Nanobody mutations against a bacterial DUF4265 domain-containing protein

The starting design was a 118-residue nanobody that sat with its CDR loops around one strand of a bacterial DUF4265 domain-containing protein. All structures and changes in binding described here were computed, and none was measured.

Target sequence: MDEETIIDIKMYVPEEASTGTYQVIKVSEHRYKLTNNDPFSEILTYGTTIEVLPEKKDNGALVFKKVYAESDYNLVVINLPISLNETEMRVVGQMIIDEGGYWEVIFGGMGYVNLPKTSTLNVITELNKLTKAKQEN

Starting nanobody: QVQLVESGGGLVQPGGSLRLSCVASGFTVSSSDMNWFRQAPGKEREFVAGVYSGKDKAYYADSVKGRFTVSRDDAKNTVYLQMNSLKPEDTGVYYCKRDWSRNAGSLWGQGTQVTVSS

Predicted structure:
Amino acid sequence: MDEETIIDIKMYVPEEASTGTYQVIKVSEHRYKLTNNDPFSEILTYGTTIEVLPEKKDNGALVFKKVYAESDYNLVVINLPISLNETEMRVVGQMIIDEGGYWEVIFGGMGYVNLPKTSTLNVITELNKLTKAKQEN
Amino acid sequence: QVQLVESGGGLVQPGGSLRLSCVASGFTVSSSDMNWFRQAPGKEREFVAGVYSGKDKAYYADSVKGRFTVSRDDAKNTVYLQMNSLKPEDTGVYYCKRDWSRNAGSLWGQGTQVTVSS
Repeated sequence: MDEETIIDIKMYVPEEASTGTYQVIKVSEHRYKLTNNDPFSEILTYGTTIEVLPEKKDNGALVFKKVYAESDYNLVVINLPISLNETEMRVVGQMIIDEGGYWEVIFGGMGYVNLPKTSTLNVITELNKLTKAKQEN
Repeated sequence: QVQLVESGGGLVQPGGSLRLSCVASGFTVSSSDMNWFRQAPGKEREFVAGVYSGKDKAYYADSVKGRFTVSRDDAKNTVYLQMNSLKPEDTGVYYCKRDWSRNAGSLWGQGTQVTVSS
């Protein structure tokens, strides 16, 4: 059984005119699967497989060519309340993990939630239950 | 173990400048989203600025755009907040924060006081 090793790559994305560091799993010589989200991209999301050009930039960065395979996950971006405590976030986070999903917080409070397309979990509804309970005090 | 330590706060006149530092221990800032928050007396803690780990791109609250600059020095495992053109409204305790992920809980520093007054 093959081990999947998460690595960092430096990659220039022409559409963004920028180079970033991306967390990925190498799937073949010029193809990588993303293991986190690019918050500046609608297409470079958790679980997306990308293809890069054979030729690197002068600084050694890979060059994004195209999406090779779209993600098997849906992305929902949620503005998390600043008052959400660690216990509450662990509850919601565990629900996401139990569904086979992925989550991260970016920009100081934006929840990036990736759920398998087969999931029926509604993270916004679960967060609203937590915040509604606080308001009823 | 894992901690964030802020420094560089102080008393400054309106229009002045300060540079805050946030030194991380026990994890690498380059692999984490790092943010600055502040809390004025009697108010809730509010977002100020942050750096996205993947692209070294900064983002700011509207109230500080053009005056504050966040940056990261990966070699020193440190995040900075350069605060220029300070106003009395910028007074408060400034906190460094690492955002929560599935692999690590969120982490706050103890804060550093910034006072802007004549």

Numbering is sequential along each chain, not by an antibody scheme. Target residues are marked as such, and all others are the binder's.

In CDR3, D99, W100 and R102 lay along the target's Y102–I106 strand, with W100 also reaching helical target residues E86 and M89. N35, Y59 and D99 hydrogen-bonded to the backbone of the target's F107–G108 loop, and framework F37 rested beside it. In CDR2, Y52 lay against target P39, F40 and I106, G54 paired with the backbone of target T21, and K55 formed salt bridges with target E16 and D38. Each mutant was made from, and compared with, the best design so far, called the parent.

1. The N103R mutant was scored against the parent, and its predicted binding was judged better. This CDR3 asparagine had made no consistent contact, and the arginine only grazed target R90. The contacts did not explain the gain, but N103R was carried forward.

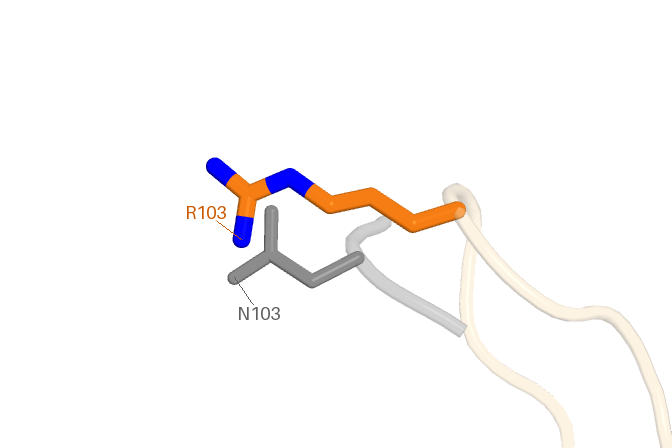
N103R with the old binder laid onto the new pose and no target residue near enough to draw; in close-ups, old side chains are gray, new ones orange and target residues blue. Only one of the repeated predictions is pictured each time, with dashes for its possible hydrogen bonds; the text counts only contacts that most of the models share.

2. With Y52D installed, the binder was predicted to be far inferior. The CDR2 tyrosine had hydrogen-bonded to the backbone of target N37 and nestled among target P39, F40, I106 and F107. The mutant could not be placed reliably on the target, plausibly because a short, charged side chain could not fill that hydrophobic site. Y52 stayed.

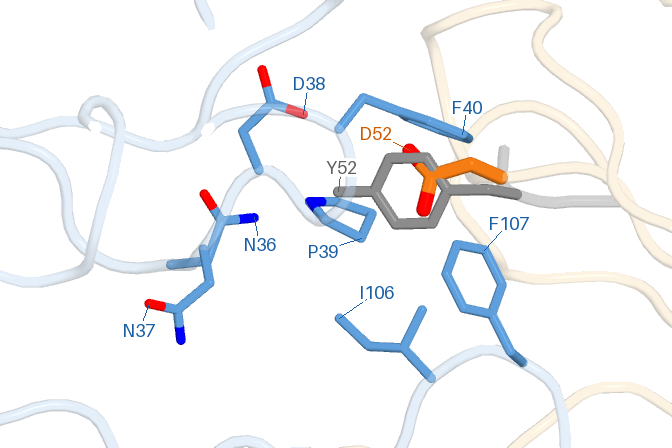
Y52D with target N36–F40, I106 and F107.

3. D33S was predicted to make the binder more potent than the parent. The CDR1 aspartate had only brushed target V105 and I106, whereas serine hydrogen-bonded to the backbone of target F107. Y52 also gained hydrogen bonds to target N36 and E104. A small, neutral hydroxyl probably suited these nonpolar surroundings better than a carboxylate. D33S was kept.

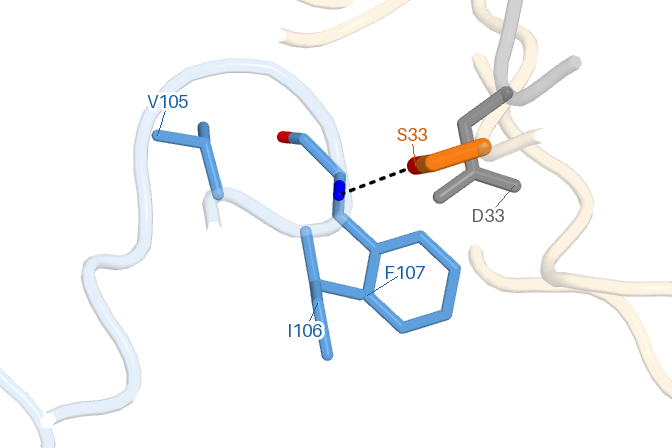
D33S with target V105, I106 and F107.

4. The R102S and A104E double mutant was judged better than the parent in predicted binding. R102 had reached across to target Q23, T35 and Y102. Serine instead lay against target Y102 and W103 and hydrogen-bonded to the latter, including a backbone-to-backbone bond, while R103 took over the arginine's contacts. Binder E104 only skimmed target R90, where alanine had made no lasting contact. Pairing with the target strand was a plausible source of the gain, but the mutations were not separated. Both entered the parent.

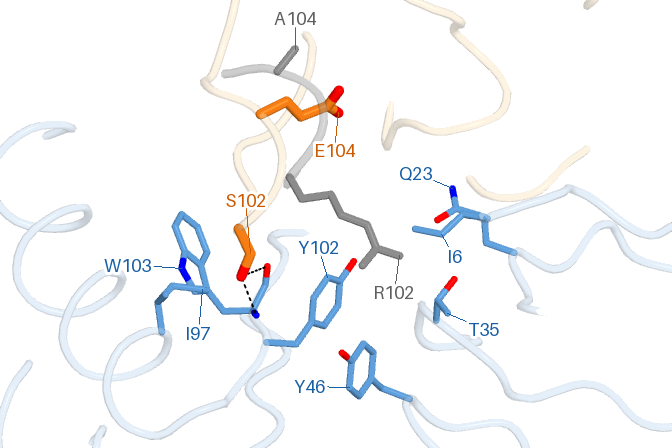
R102S and A104E with target Q23, T35, Y102, W103 and their neighbors.

5. With G50E and D99V installed, the modelled binder was inferior. In CDR2, glutamate added packing against target I106 and F107 and a hydrogen bond to the latter's backbone, where glycine had hardly touched. In CDR3, valine lost the hydrogen bonds D99 had made to the backbone of target F107 and G108. The pose shifted, and S33 lost its bond to the same loop. Either mutation could have been responsible, and neither was kept.

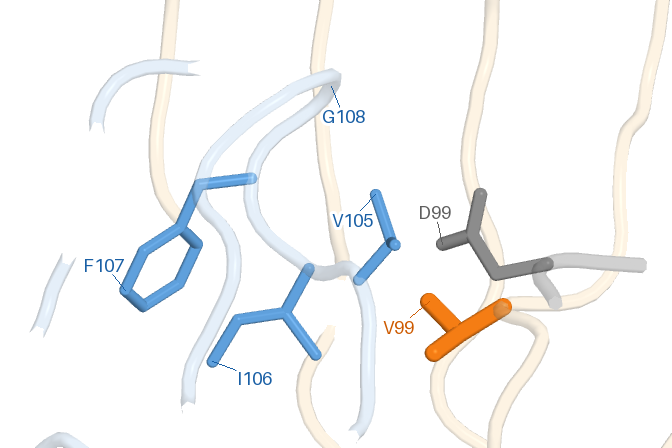
D99V with target V105, I106, F107 and G108.

6. D99E was predicted to leave the binder less potent. Glutamate retained the packing on target V105 and the hydrogen bond to the backbone of target G108, but both it and S33 lost their bonds to target F107. With the charge unchanged, side-chain length seemed to be what mattered. The parent kept D99.

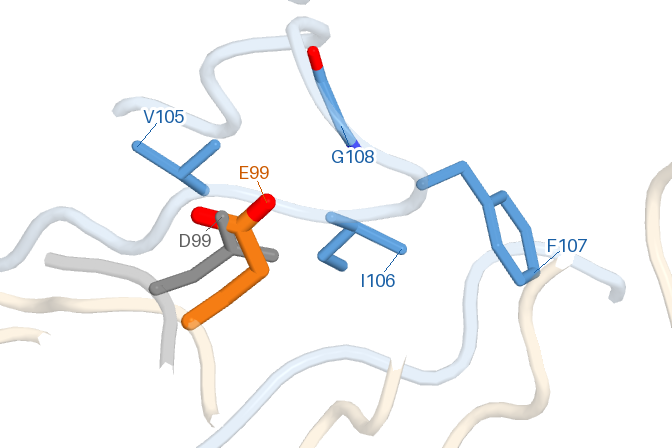
D99E with target V105, I106, F107 and G108.

7. The S102P mutant was scored against the parent, and its predicted binding was far worse. Proline still touched target W103 but made none of serine's hydrogen bonds to it. Having neither a backbone NH nor a hydroxyl, it was probably unable to pair with the strand. It was discarded.

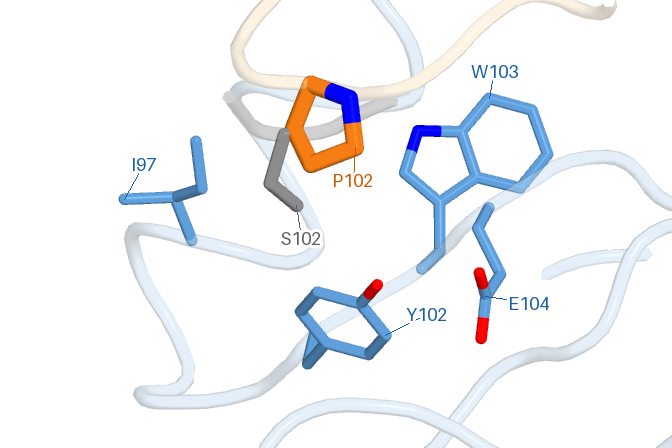
S102P with target I97, Y102, W103 and E104.

8. With S102Y installed, the binder was predicted to be much inferior. The residue left target W103 for the helix, contacting target R90, G93 and Q94. S33 and S53 also lost their hydrogen bonds to the target backbone. The ring was probably too bulky for serine's place on the strand, and S102 stayed.

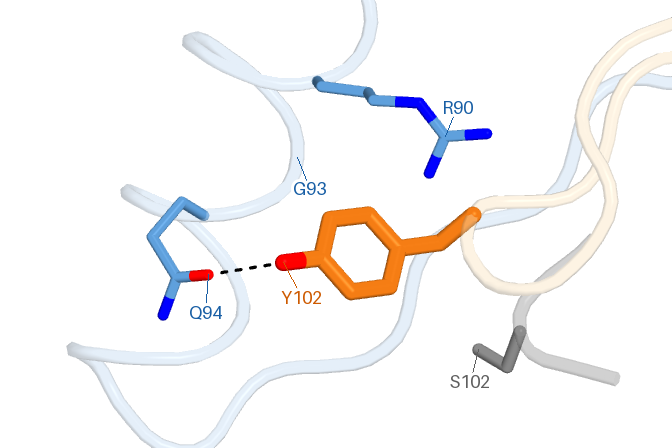
S102Y with target R90, G93 and Q94, the old binder laid onto the new pose.

9. S102R with R103N was predicted to make the binder less potent. This pair restored the starting residues at both positions. R102 returned to target Q23, T35 and Y102, displacing the role of R103, while N103 made no stable contact and the bonds to target W103 disappeared. The parent's arrangement was retained, its apparent advantage being that it served both sites at once.

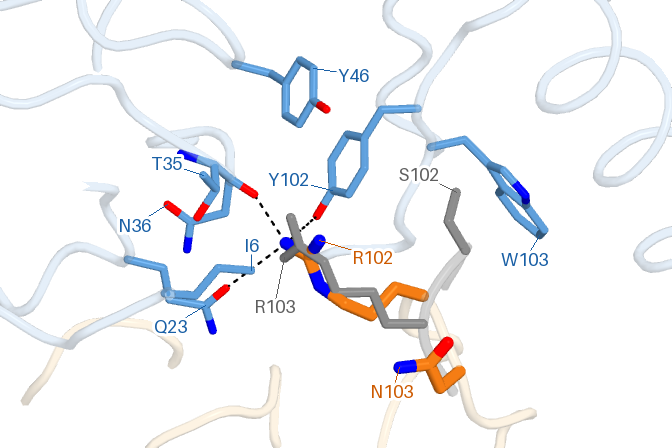
S102R and R103N with target Q23, T35, Y102, W103 and their neighbors.

10. The G105S mutant was judged about equivalent to the parent in predicted binding. Glycine and serine alike made only glancing contact with target E86 and R90, so this CDR3 position appeared to tolerate a small side chain without profiting from it. The parent was unchanged.

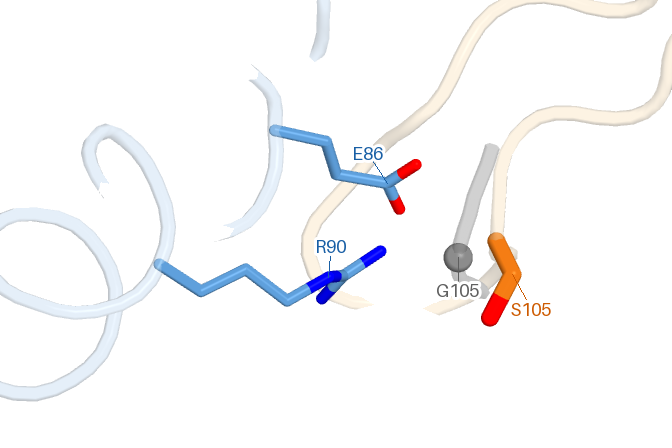
G105S with target E86 and R90.

11. With S102I installed, the modelled binder was far inferior. Isoleucine gave up the contacts with target Y102 and W103, leaving a hydrogen bond from its backbone to target R90. The pose shifted, and S33 and S53 lost their holds on the target backbone. A branched, nonpolar side chain seemed a poor fit against the strand, and it was dropped.

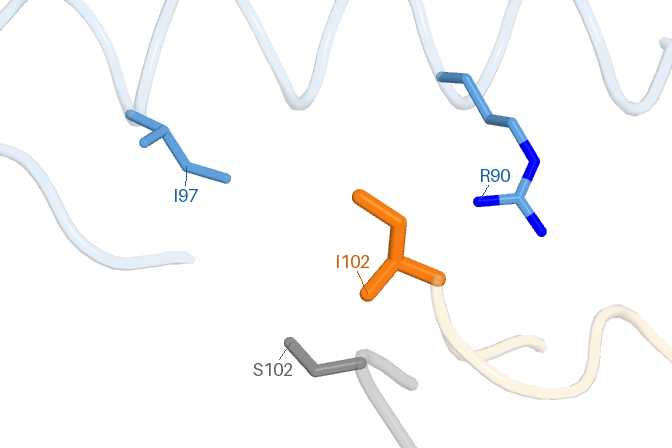
S102I with target R90 and I97, the old binder laid onto the new pose.

12. D99W was predicted to render the binder less potent. Tryptophan spread over target V105, I106, F107 and G109 and still hydrogen-bonded to the backbone of target F107, but the bond to target G108 was gone. The added packing apparently did not make up for aspartate's hold on both loop residues, which valine and glutamate had also failed to reproduce. D99 remained.

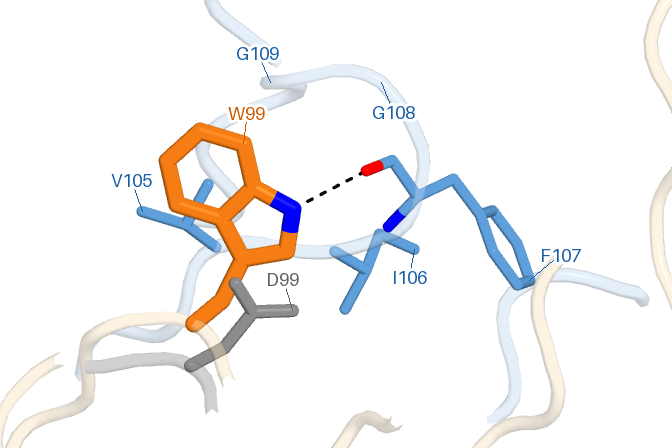
D99W with target V105 through G109.

13. The S102M and R103L double mutant was judged worse in predicted binding. Methionine lay against target I97, Y102 and W103 without serine's hydrogen bonds, and leucine kept none of arginine's contacts with target Q23, T35 and Y102. Trading polar contacts for hydrophobic bulk probably cost binding, though the share of each mutation was unknown. Neither was kept.

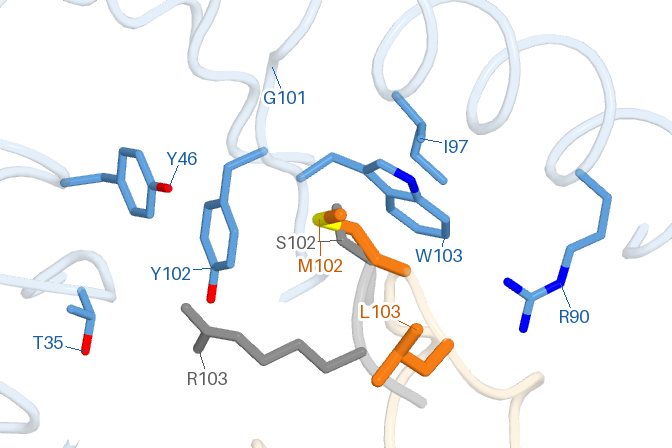
S102M and R103L with target T35, I97, Y102, W103 and their neighbors.

14. With S101I installed, the binder was predicted to be far inferior. This CDR3 serine had sat against target E104, whereas isoleucine only grazed target Y102 and W103. Y52 also lost its packing on target E104. A bulky nonpolar group may have disturbed the fit around that acidic residue, and S101 stayed.

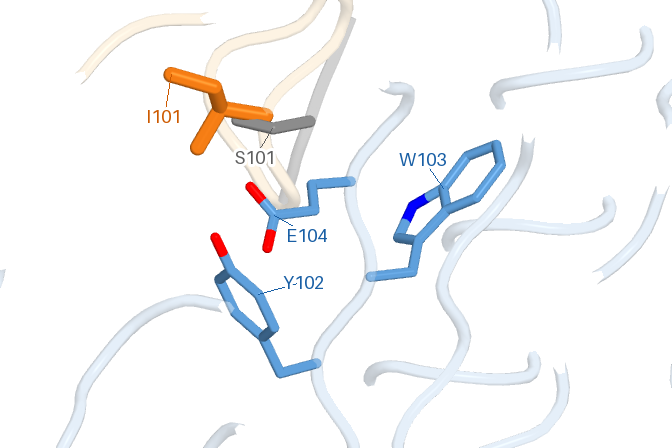
S101I with target Y102, W103 and E104.

15. S33N was predicted to leave the binder less potent. Asparagine still touched target I106, but exchanged the bond to the backbone of target F107 for bonds to target E104 and the backbone of target V105. Y52 lost its own contacts with target E104, perhaps through competition. Like the original aspartate, asparagine seemed too large here, and it was not kept.

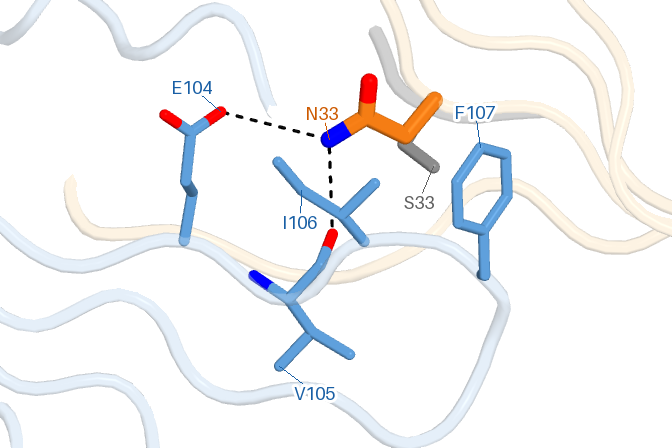
S33N with target E104, V105, I106 and F107.

16. The S53R mutant was scored against the parent, and its predicted binding was about the same. The CDR2 serine had hydrogen-bonded to the backbone of target T21. Arginine gave that up for a salt bridge with target E104, a hydrogen bond to target Q23 and packing on target N36. Gains and losses apparently cancelled, and the parent kept S53.

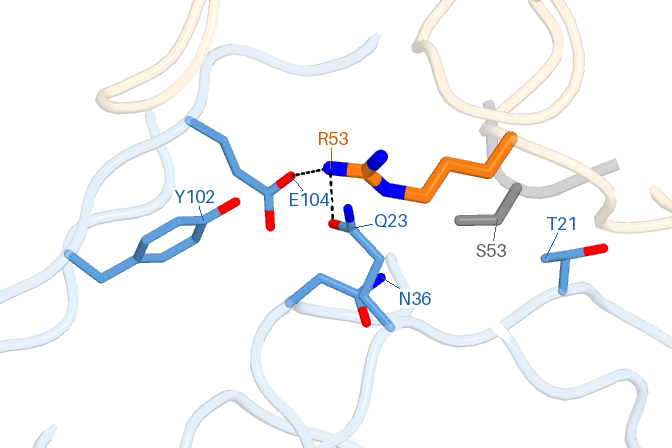
S53R with target T21, Q23, N36, Y102 and E104.

17. With S101G and S102P installed, the modelled binder was inferior. Glycine lost the contact with target E104, and proline again touched target W103 without hydrogen-bonding to it. The penalty was smaller than for S102P alone, so glycine's flexibility may have partly accommodated the proline. Both serines were retained.

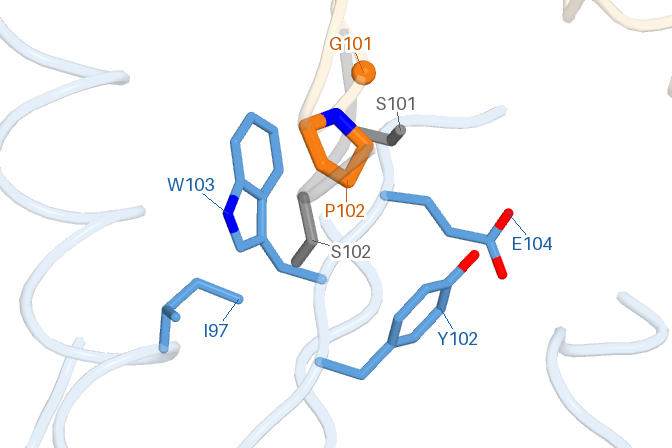
S101G and S102P with target I97, Y102, W103 and E104.

18. S31R was predicted to make the binder more potent. The CDR1 serine had bonded to target Q23 through its backbone. Arginine preserved that bond, packed against target I6 and Q23, hydrogen-bonded to the backbone of target I6 and formed a salt bridge with target D8. K55 regained its salt bridge with target E16, though R103 lost its bond to target Q23. The long, positive side chain probably helped by reaching a new acidic site without sacrificing the old contact. S31R was kept.

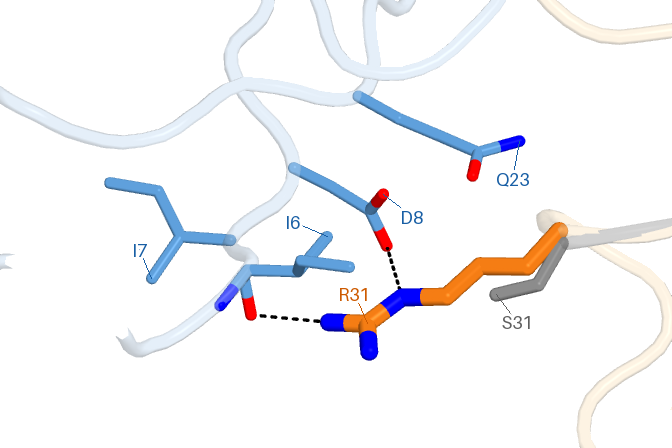
S31R with target I6, I7, D8 and Q23.

The resulting design was the best overall. It carried S31R, D33S, R102S, N103R and A104E, had a confidently modelled interface, and was predicted to bind far better than the starting nanobody.

Final nanobody: QVQLVESGGGLVQPGGSLRLSCVASGFTVSRSSMNWFRQAPGKEREFVAGVYSGKDKAYYADSVKGRFTVSRDDAKNTVYLQMNSLKPEDTGVYYCKRDWSSREGSLWGQGTQVTVSS

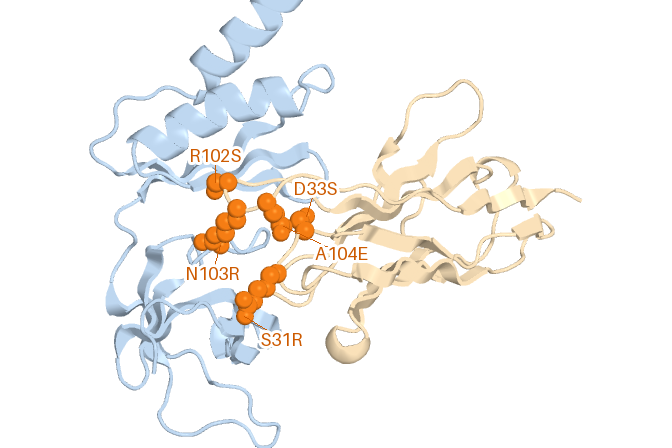
The final complex, with the target pale blue, the binder pale orange and side chains that differ from the start as orange spheres.

The predictions favored a binder that hydrogen-bonded to the backbone of the target's Y102–G108 segment through short polar residues: serine at 102 for target W103, serine at 33 for target F107, and aspartate at 99 for target F107 and G108. Serine was also preferred at 101, beside target E104. Aromatic bulk belonged at Y52, among target P39, I106 and F107. W100, between the target's helix and strand, and F37, F47 and Y59, around its F107–G108 loop, also packed in the final model but were never mutated.

Around this core, the predictions favored arginine at 31, reaching target D8, and at 103, against target T35 and Y102. Positions 53 and 105 tolerated the substitutions tried, and the separate value of binder E104 remained unknown. They weighed against aspartate at 52, proline at 102, and larger side chains at 33, 99, 101 or 102, even where these offered new contacts.